Shaping a minibinder for a LexA DNA-binding domain

The target is a LexA repressor DNA-binding domain-containing protein from Lentibacillus, possibly just one domain of it.

Target sequence: MQLSDFERKLVTILKHNNKKGKVPSIRELEVRSGHSSDEIQKSVNDLINRNWIEENNGEWIVKNKLF

Starting binder, 84 residues: MERLAELLERYFRDATNKNFPREVARIIENGEPFPPETLELAALVIRDAIVVEGGASMDEAERIVDGLSAEDVKRAWYLYFRRQ

The predicted pose of the binder on its target:
Amino acid sequence: MQLSDFERKLVTILKHNNKKGKVPSIRELEVRSGHSSDEIQKSVNDLINRNWIEENNGEWIVKNKLF
Amino acid sequence: MERLAELLERYFRDATNKNFPREVARIIENGEPFPPETLELAALVIRDAIVVEGGASMDEAERIVDGLSAEDVKRAWYLYFRRQ
Repeated sequence: MQLSDFERKLVTILKHNNKKGKVPSIRELEVRSGHSSDEIQKSVNDLINRNWIEENNGEWIVKNKLF
Repeated sequence: MERLAELLERYFRDATNKNFPREVARIIENGEPFPPETLELAALVIRDAIVVEGGASMDEAERIVDGLSAEDVKRAWYLYFRRQ
């Protein structure tokens, strides 16, 4: 259940944007993470399947996953 | 500023796309003024590195970065490139 370094960065970035009520563009995520858009999309899909993130109204929301 | 440069180094260790760091390097190397949006992103990445690699809370990282001048941001990135 551990996150990779890249996955951890994505969750951190998204969590911060969720708190601010801002939806980051894919380009912003590329800049902030240091990974390509293809890698970001693939990892987000994986994190959705692993229940770390949900897609709600075109927005990626980090779930509060304590266990 | 050396602490921030260290955090940036750790932050980009796994990176597969360094187009933005290269853009920042080019601007610094050429002695150009930072475009406002580039400066904003450069500061934002420092904040992300403070949280992810430095272990600070989001609020603490924001306070640190809010206290940085444009020159401080440039210096952190300059030191990061010196370490490469």

All structures and outcomes here are computed, and none has been confirmed by experiment.

The binder's helix 3 lies across two target helices, with L44, V45 and D48 meeting the target's R32, and V51 and V52 meeting its T12. Y11, in binder helix 1, reaches the target's K9 and R32, while the binder loop from D14 to N17 follows the target's G34 and H35. From binder helix 4, D59 and E62 form salt bridges with the target's K19 and K20. This design is the current lead at the outset, and each trial changes whichever binder holds that place.

1. What does R47A do in helix 3? Result: It is predicted to strengthen binding, and the variant becomes the current lead. The arginine hydrogen-bonded to and rested on the target's H16, but also sat near the target's positively charged R32. Alanine makes no stable contact, so relief from repulsion probably outweighs the lost interactions.

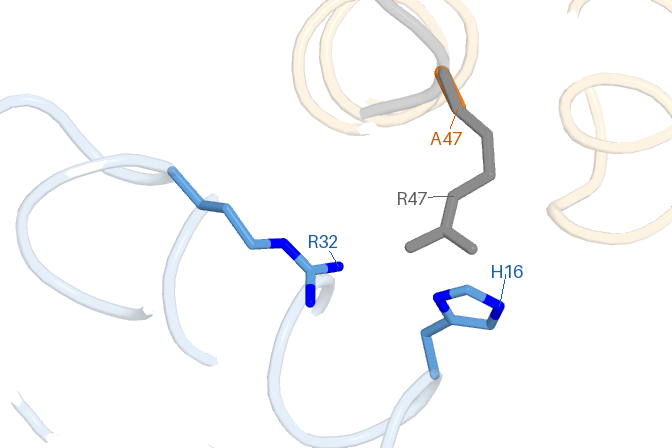
R47A beside target H16 and R32, with the old side chain gray, the new one orange and target residues blue. These views use one predicted model apiece and draw its polar contacts as dashes; the text counts only contacts that most of the models share.

2. How does T16Q fare in the loop? Result: The change is predicted to weaken binding and is dropped. Glutamine keeps threonine's hydrogen bonds to the target's G34 backbone and E39, but loses the one to H35, as does the binder's D14. The shorter threonine may be better placed to reach both target side chains.

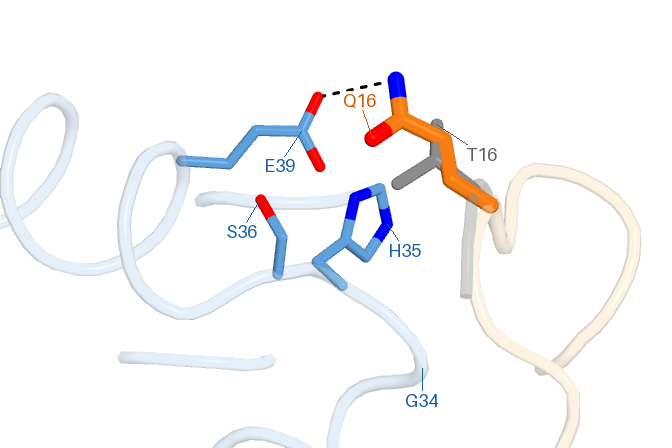
T16Q with target G34, H35, S36 and E39.

3. What follows from L44I in helix 3? Result: Predicted binding stays about the same, so leucine remains. Both isomers lie against the target's R32, which apparently accepts either shape.

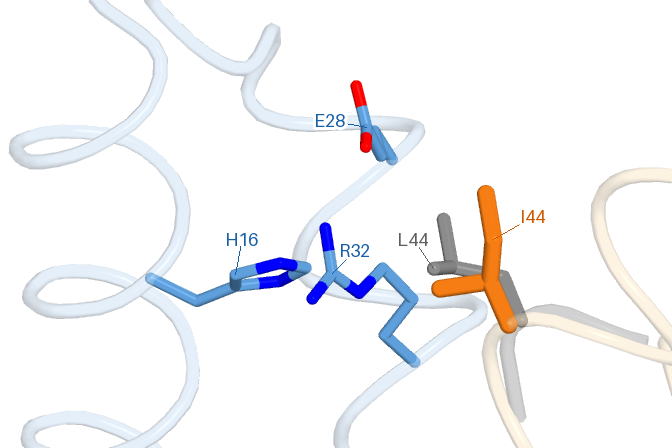
L44I with target H16, E28 and R32.

4. What about L41Y, a turn earlier? Result: Little change in binding is predicted, and the current lead stands. Tyrosine keeps leucine's contact with the target's V31 and also reaches E28, but touching more surface brings no evident benefit.

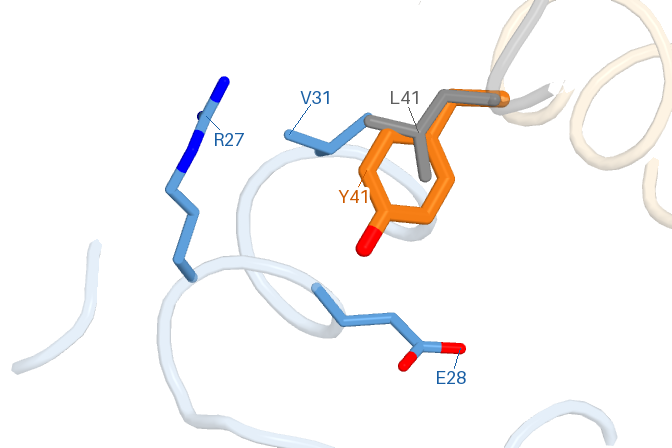
L41Y with target R27, E28 and V31.

5. How do F12Y in helix 1 and A15V in the loop act together? Result: They leave predicted binding much as it was, and neither is kept. Phenylalanine only grazed the target, whereas tyrosine hydrogen-bonds to the target's V31 backbone and rests on G34. Valine, like alanine, also sits on that glycine. The binder's V51 and V52 lose contacts, which may offset the gains.

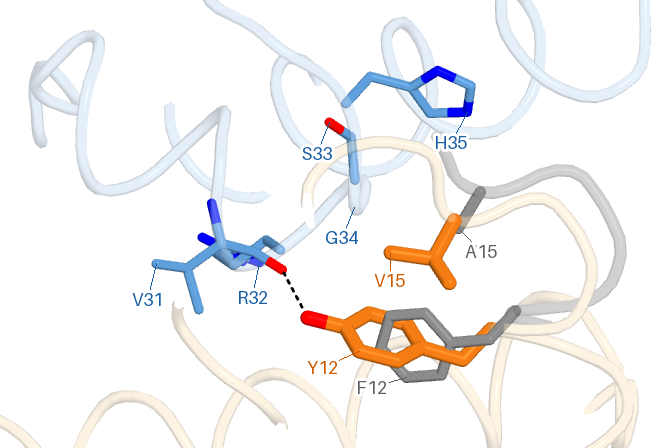
F12Y and A15V with target V31 through H35.

6. What comes of R26S in helix 2 with F81L in helix 5? Result: The pair has no clear effect on predicted binding and is set aside. Neither position makes lasting contact with the target, before or after.

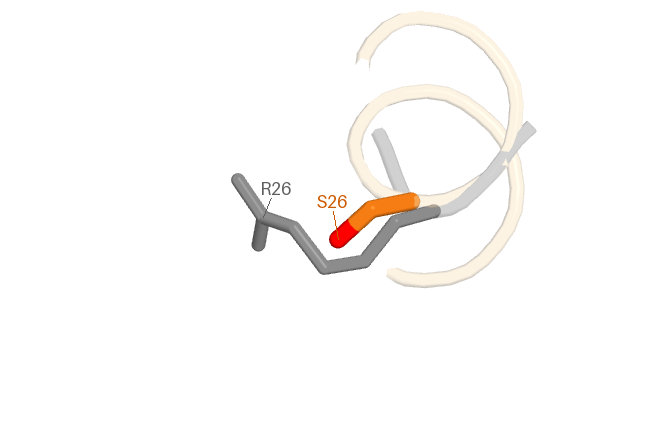
R26S, with no target residue near enough to be drawn.

7. What happens with Y11F in helix 1 and D48R in helix 3? Result: They are predicted to weaken binding greatly, and both are discarded. No reliable binding arrangement emerges. Phenylalanine lacks the hydroxyl that tyrosine offered the target's R32 backbone, and arginine puts a positive charge where aspartate paired with that same residue. Either could contribute.

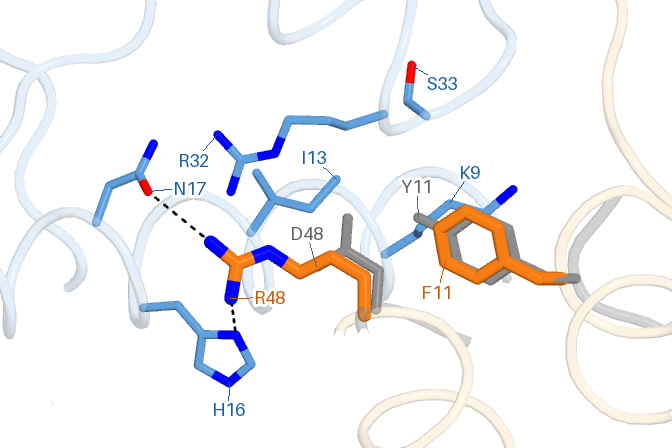
Y11F and D48R with target K9, I13, H16 and R32.

8. And D48I on its own? Result: This change is predicted to weaken binding sharply and is not kept. Again the binder has no dependable placement. Isoleucine cannot form aspartate's salt bridge with the target's R32, so that charge pair appears to anchor the interface. Its loss could be enough to explain trial 7.

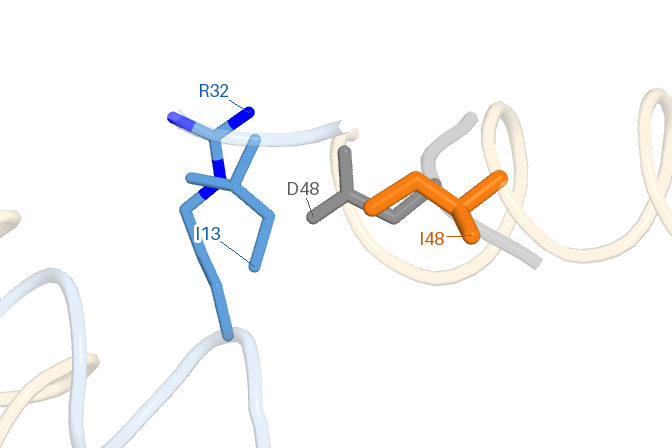
D48I laid onto the earlier design's pose, with target I13 and R32.

9. What is the effect of T16G in the loop with V52L in helix 3? Result: The combination is predicted to weaken binding by a wide margin, so the current lead holds. Glycine retains the backbone bond to the target's G34 but has no side chain for H35 or E39. Leucine keeps valine's contacts with the target's K9 and T12, and lies against R8 without the earlier backbone bond to it. The loop losses echo trial 2, though either change may be responsible.

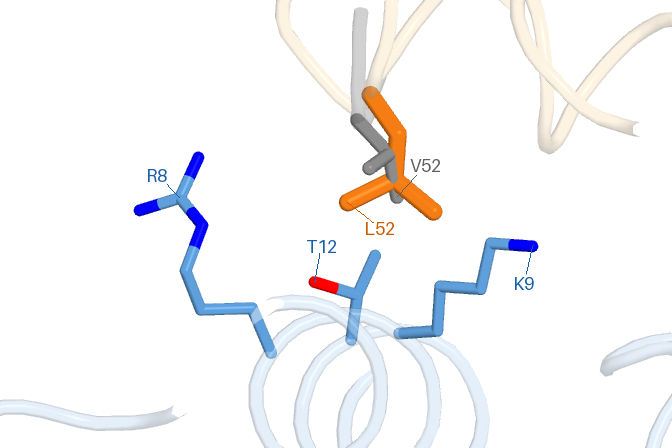
V52L with target R8, K9 and T12.

10. How do N17G in the loop and V45I in helix 3 compare? Result: Together they are predicted to weaken binding, and neither goes forward. Glycine preserves the backbone bond to the target's G34 but gives up asparagine's packing against H35. Isoleucine meets the target's R32 as valine did. A floppier loop is a plausible cause, but the two effects are not separated.

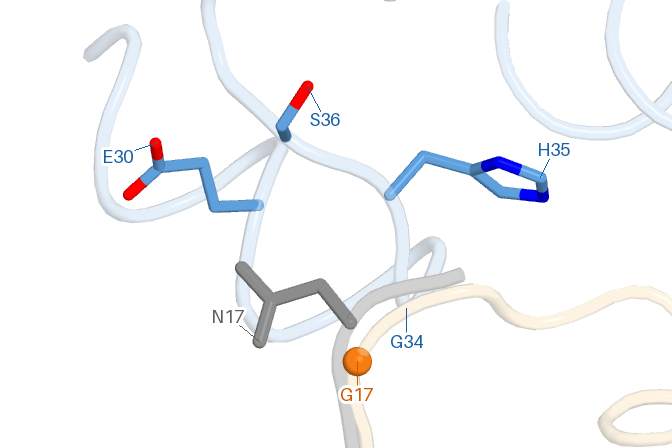
N17G with target E30, G34, H35 and S36.

11. What do T38I and A47F do in helix 3? Result: They are predicted to strengthen binding greatly, and both enter the current lead. Phenylalanine restores packing on the target's H16 without returning a positive charge near R32. The binder's M58 gains contact with the target's T12 and K15, while its E62 loses a hydrogen bond to H16. Position 38 stays off the target, making F47 the likelier contributor, although it is not tested alone.

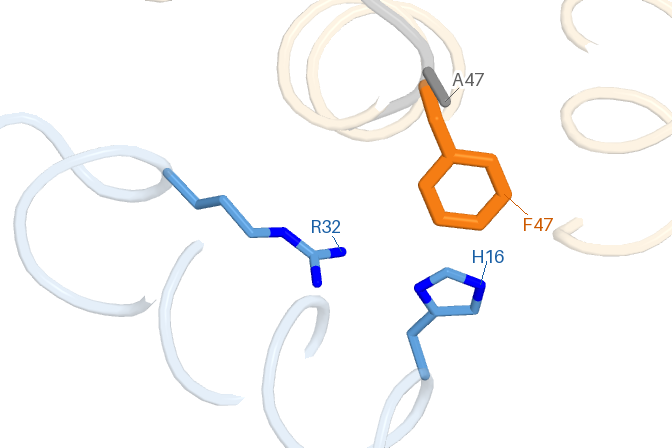
A47F with target H16 and R32.

12. What about V52E in helix 3 with E62Y in helix 4? Result: This pair is predicted to weaken binding markedly and is dropped. Glutamate 52 forms a salt bridge with the target's R8, and hydrogen-bonds to T12 where valine packed against it. Tyrosine trades a salt bridge with the target's K20 for hydrogen bonds to H16 and K20. The new polar contacts may not repay the lost nonpolar fit and charge pair.

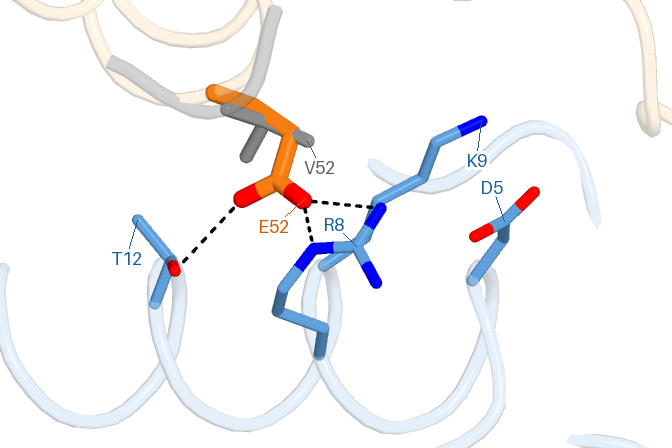
V52E with target D5, R8, K9 and T12.

13. How does the binder respond to L44V in helix 3 and E62R in helix 4? Result: The changes are predicted to weaken binding considerably, and neither is retained. Valine still touches the target's R32. Arginine hydrogen-bonds to the target's H16 but cannot pair with K20, and the binder's D59 loses its bridge to the target's K19. Reversing a charge beside two lysines is the likelier problem, though the smaller valine may add to it.

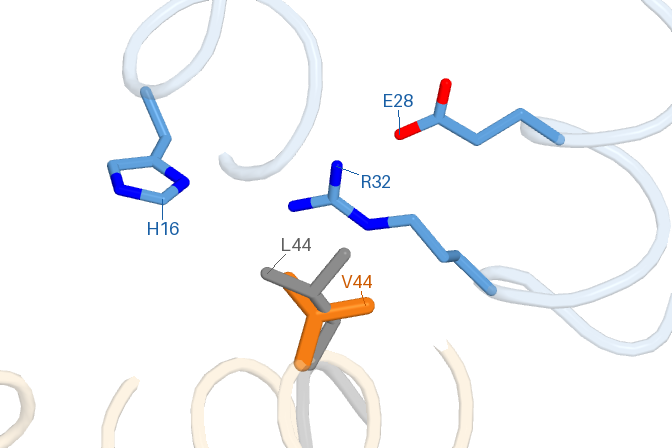
L44V with target H16, E28 and R32.

14. What follows from L44N and V52Y in helix 3? Result: They are predicted to weaken binding substantially, leaving the current lead in place. Asparagine still meets the target's R32, though with a polar group. Tyrosine hydrogen-bonds to the target's D5 and R8 but leaves T12, and the binder's D14 loses its bonds to the target's H35. Poorer nonpolar packing at either position could be the cause.

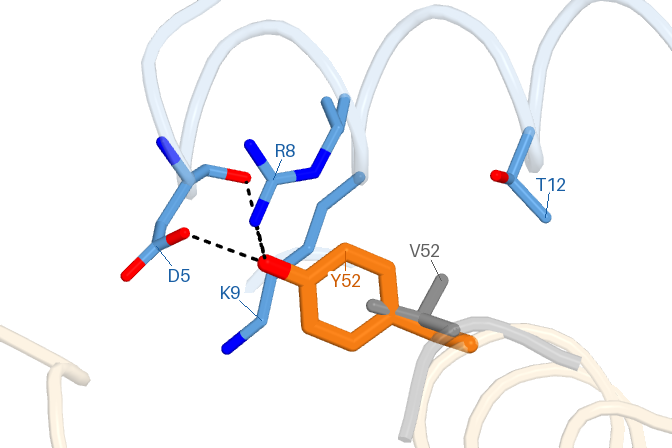
V52Y with target D5, R8, K9 and T12.

15. What does E37T do in helix 3? Result: Predicted binding is essentially unchanged, and glutamate stays. Neither side chain holds a consistent contact with the target, so this charge seems to matter little.

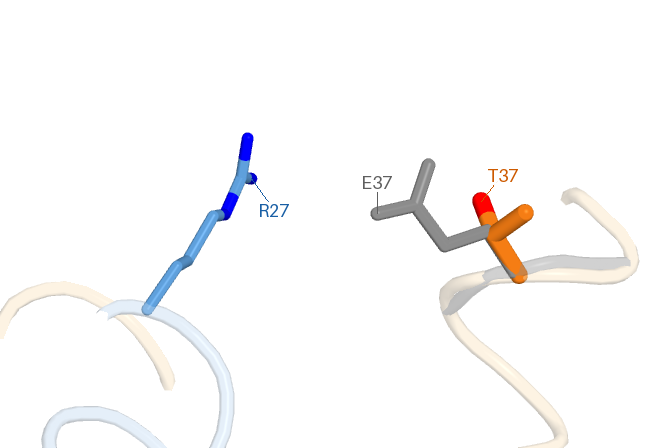
E37T with target R27.

16. How do A15I in the loop and A43S in helix 3 fare? Result: The two are predicted to strengthen binding and join the current lead. Isoleucine rests on the target's G34, as alanine did, while position 43 remains out of contact. The binder's R13 gains a salt bridge with the target's D5 but approaches the like-charged R8, and the binder's L41 reaches the target's E28. Hydrogen bonds from binder D14 to target H35 and binder V52 to target R8 disappear, suggesting they are dispensable. Isoleucine may cover the glycine better, but neither change can claim the gain alone.

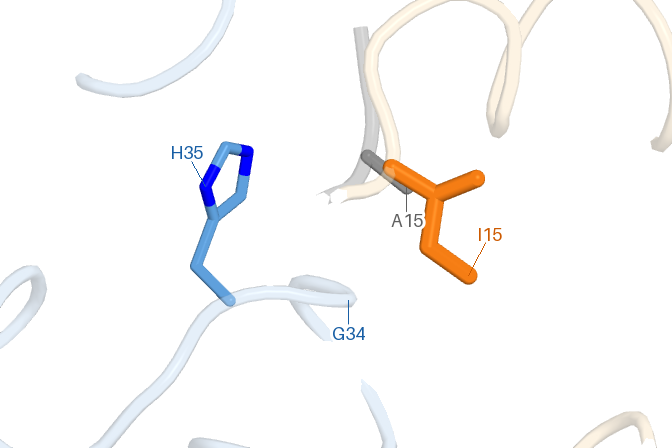
A15I with target G34 and H35.

17. What comes of Y11M and F12E in helix 1? Result: They are predicted to weaken binding severely and are discarded. Tyrosine packed against and hydrogen-bonded to the target's K9 and R32, while phenylalanine brushed the target from V31 to G34. Neither replacement keeps a stable contact, and the binder shifts. The aromatic pair may help seat helix 1 and the following loop.

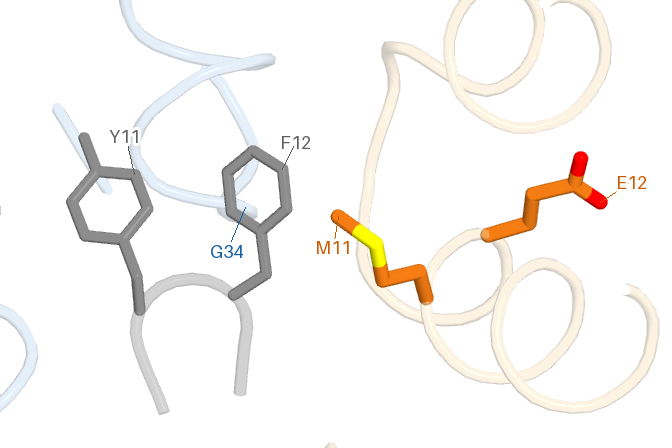
Y11M and F12E, with the old binder laid onto the new pose and target G34 drawn.

18. What is the effect of F47L in helix 3? Result: Binding is predicted to remain similar, so phenylalanine stays. Leucine also packs against the target's H16, while contacts elsewhere are both gained and lost. A sizeable nonpolar side chain seems sufficient here, with or without a ring.

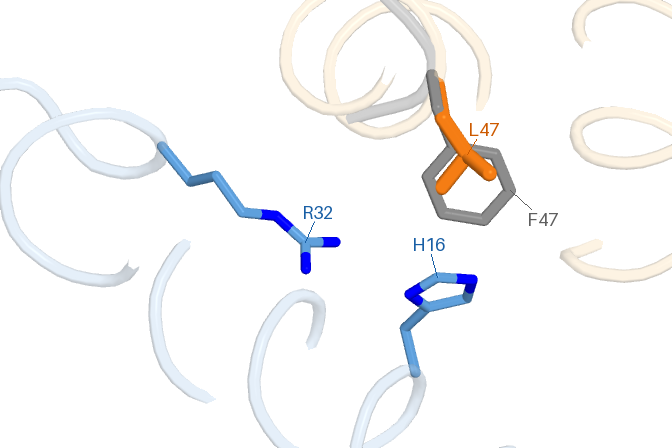
F47L with target H16 and R32.

19. What happens with F12Q in helix 1 and F20W in helix 2? Result: The pair is predicted to weaken binding greatly, and neither is adopted. Glutamine only skims the target, and tryptophan loosens the contact that F20 made with the target's V31. The binder shifts, and its Y11 loses the target's K9 and the bond to the R32 backbone. Either change might disturb the packing that positions Y11.

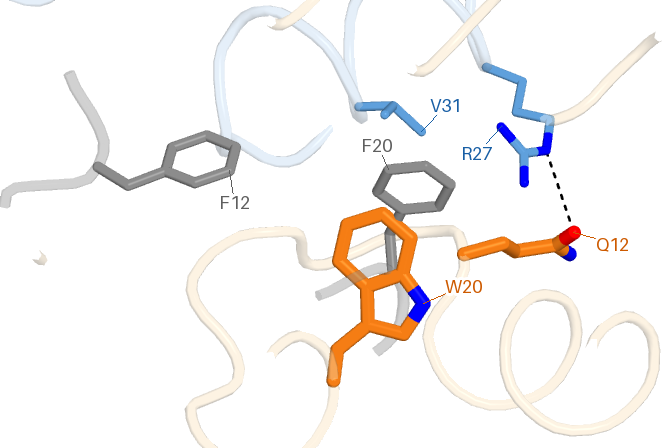
F12Q and F20W, with the old binder laid onto the new pose and target R27 and V31 drawn.

The best design is the lead from trial 16, which differs from the start by A15I, T38I, A43S and R47F. Its interface is modelled with confidence, and it is predicted to bind much more strongly than the starting design.

Final sequence: MERLAELLERYFRDITNKNFPREVARIIENGEPFPPEILELASLVIFDAIVVEGGASMDEAERIVDGLSAEDVKRAWYLYFRRQ

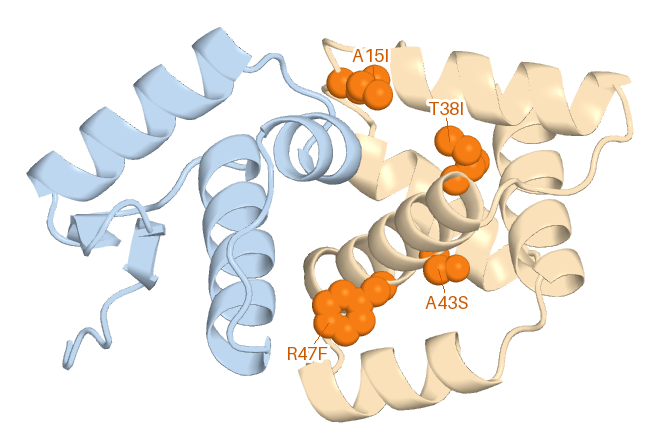
The final complex, with the target pale blue, the binder pale orange and side chains that differ from the start as orange spheres.

What does this target want from a binder? The predictions favor an acidic D48 paired with the target's R32, flanked by nonpolar residues at binder positions 44 and 45. At binder position 47, they favor phenylalanine or leucine against the target's H16. In the binder's loop, they favor a small hydrogen-bonding T16 that reaches the target's H35 and E39, alongside backbone pairing with its G34.

Evidence from paired changes is less certain, but supports the binder's aromatic Y11, F12 and F20, nonpolar I15, compact V52 on the target's T12, and acidic E62 facing the target's K20. The predictions argue against positive charge near the target's R32 or K20, glycine at binder positions 16 and 17, and giving up nonpolar packing or salt bridges simply to add hydrogen bonds.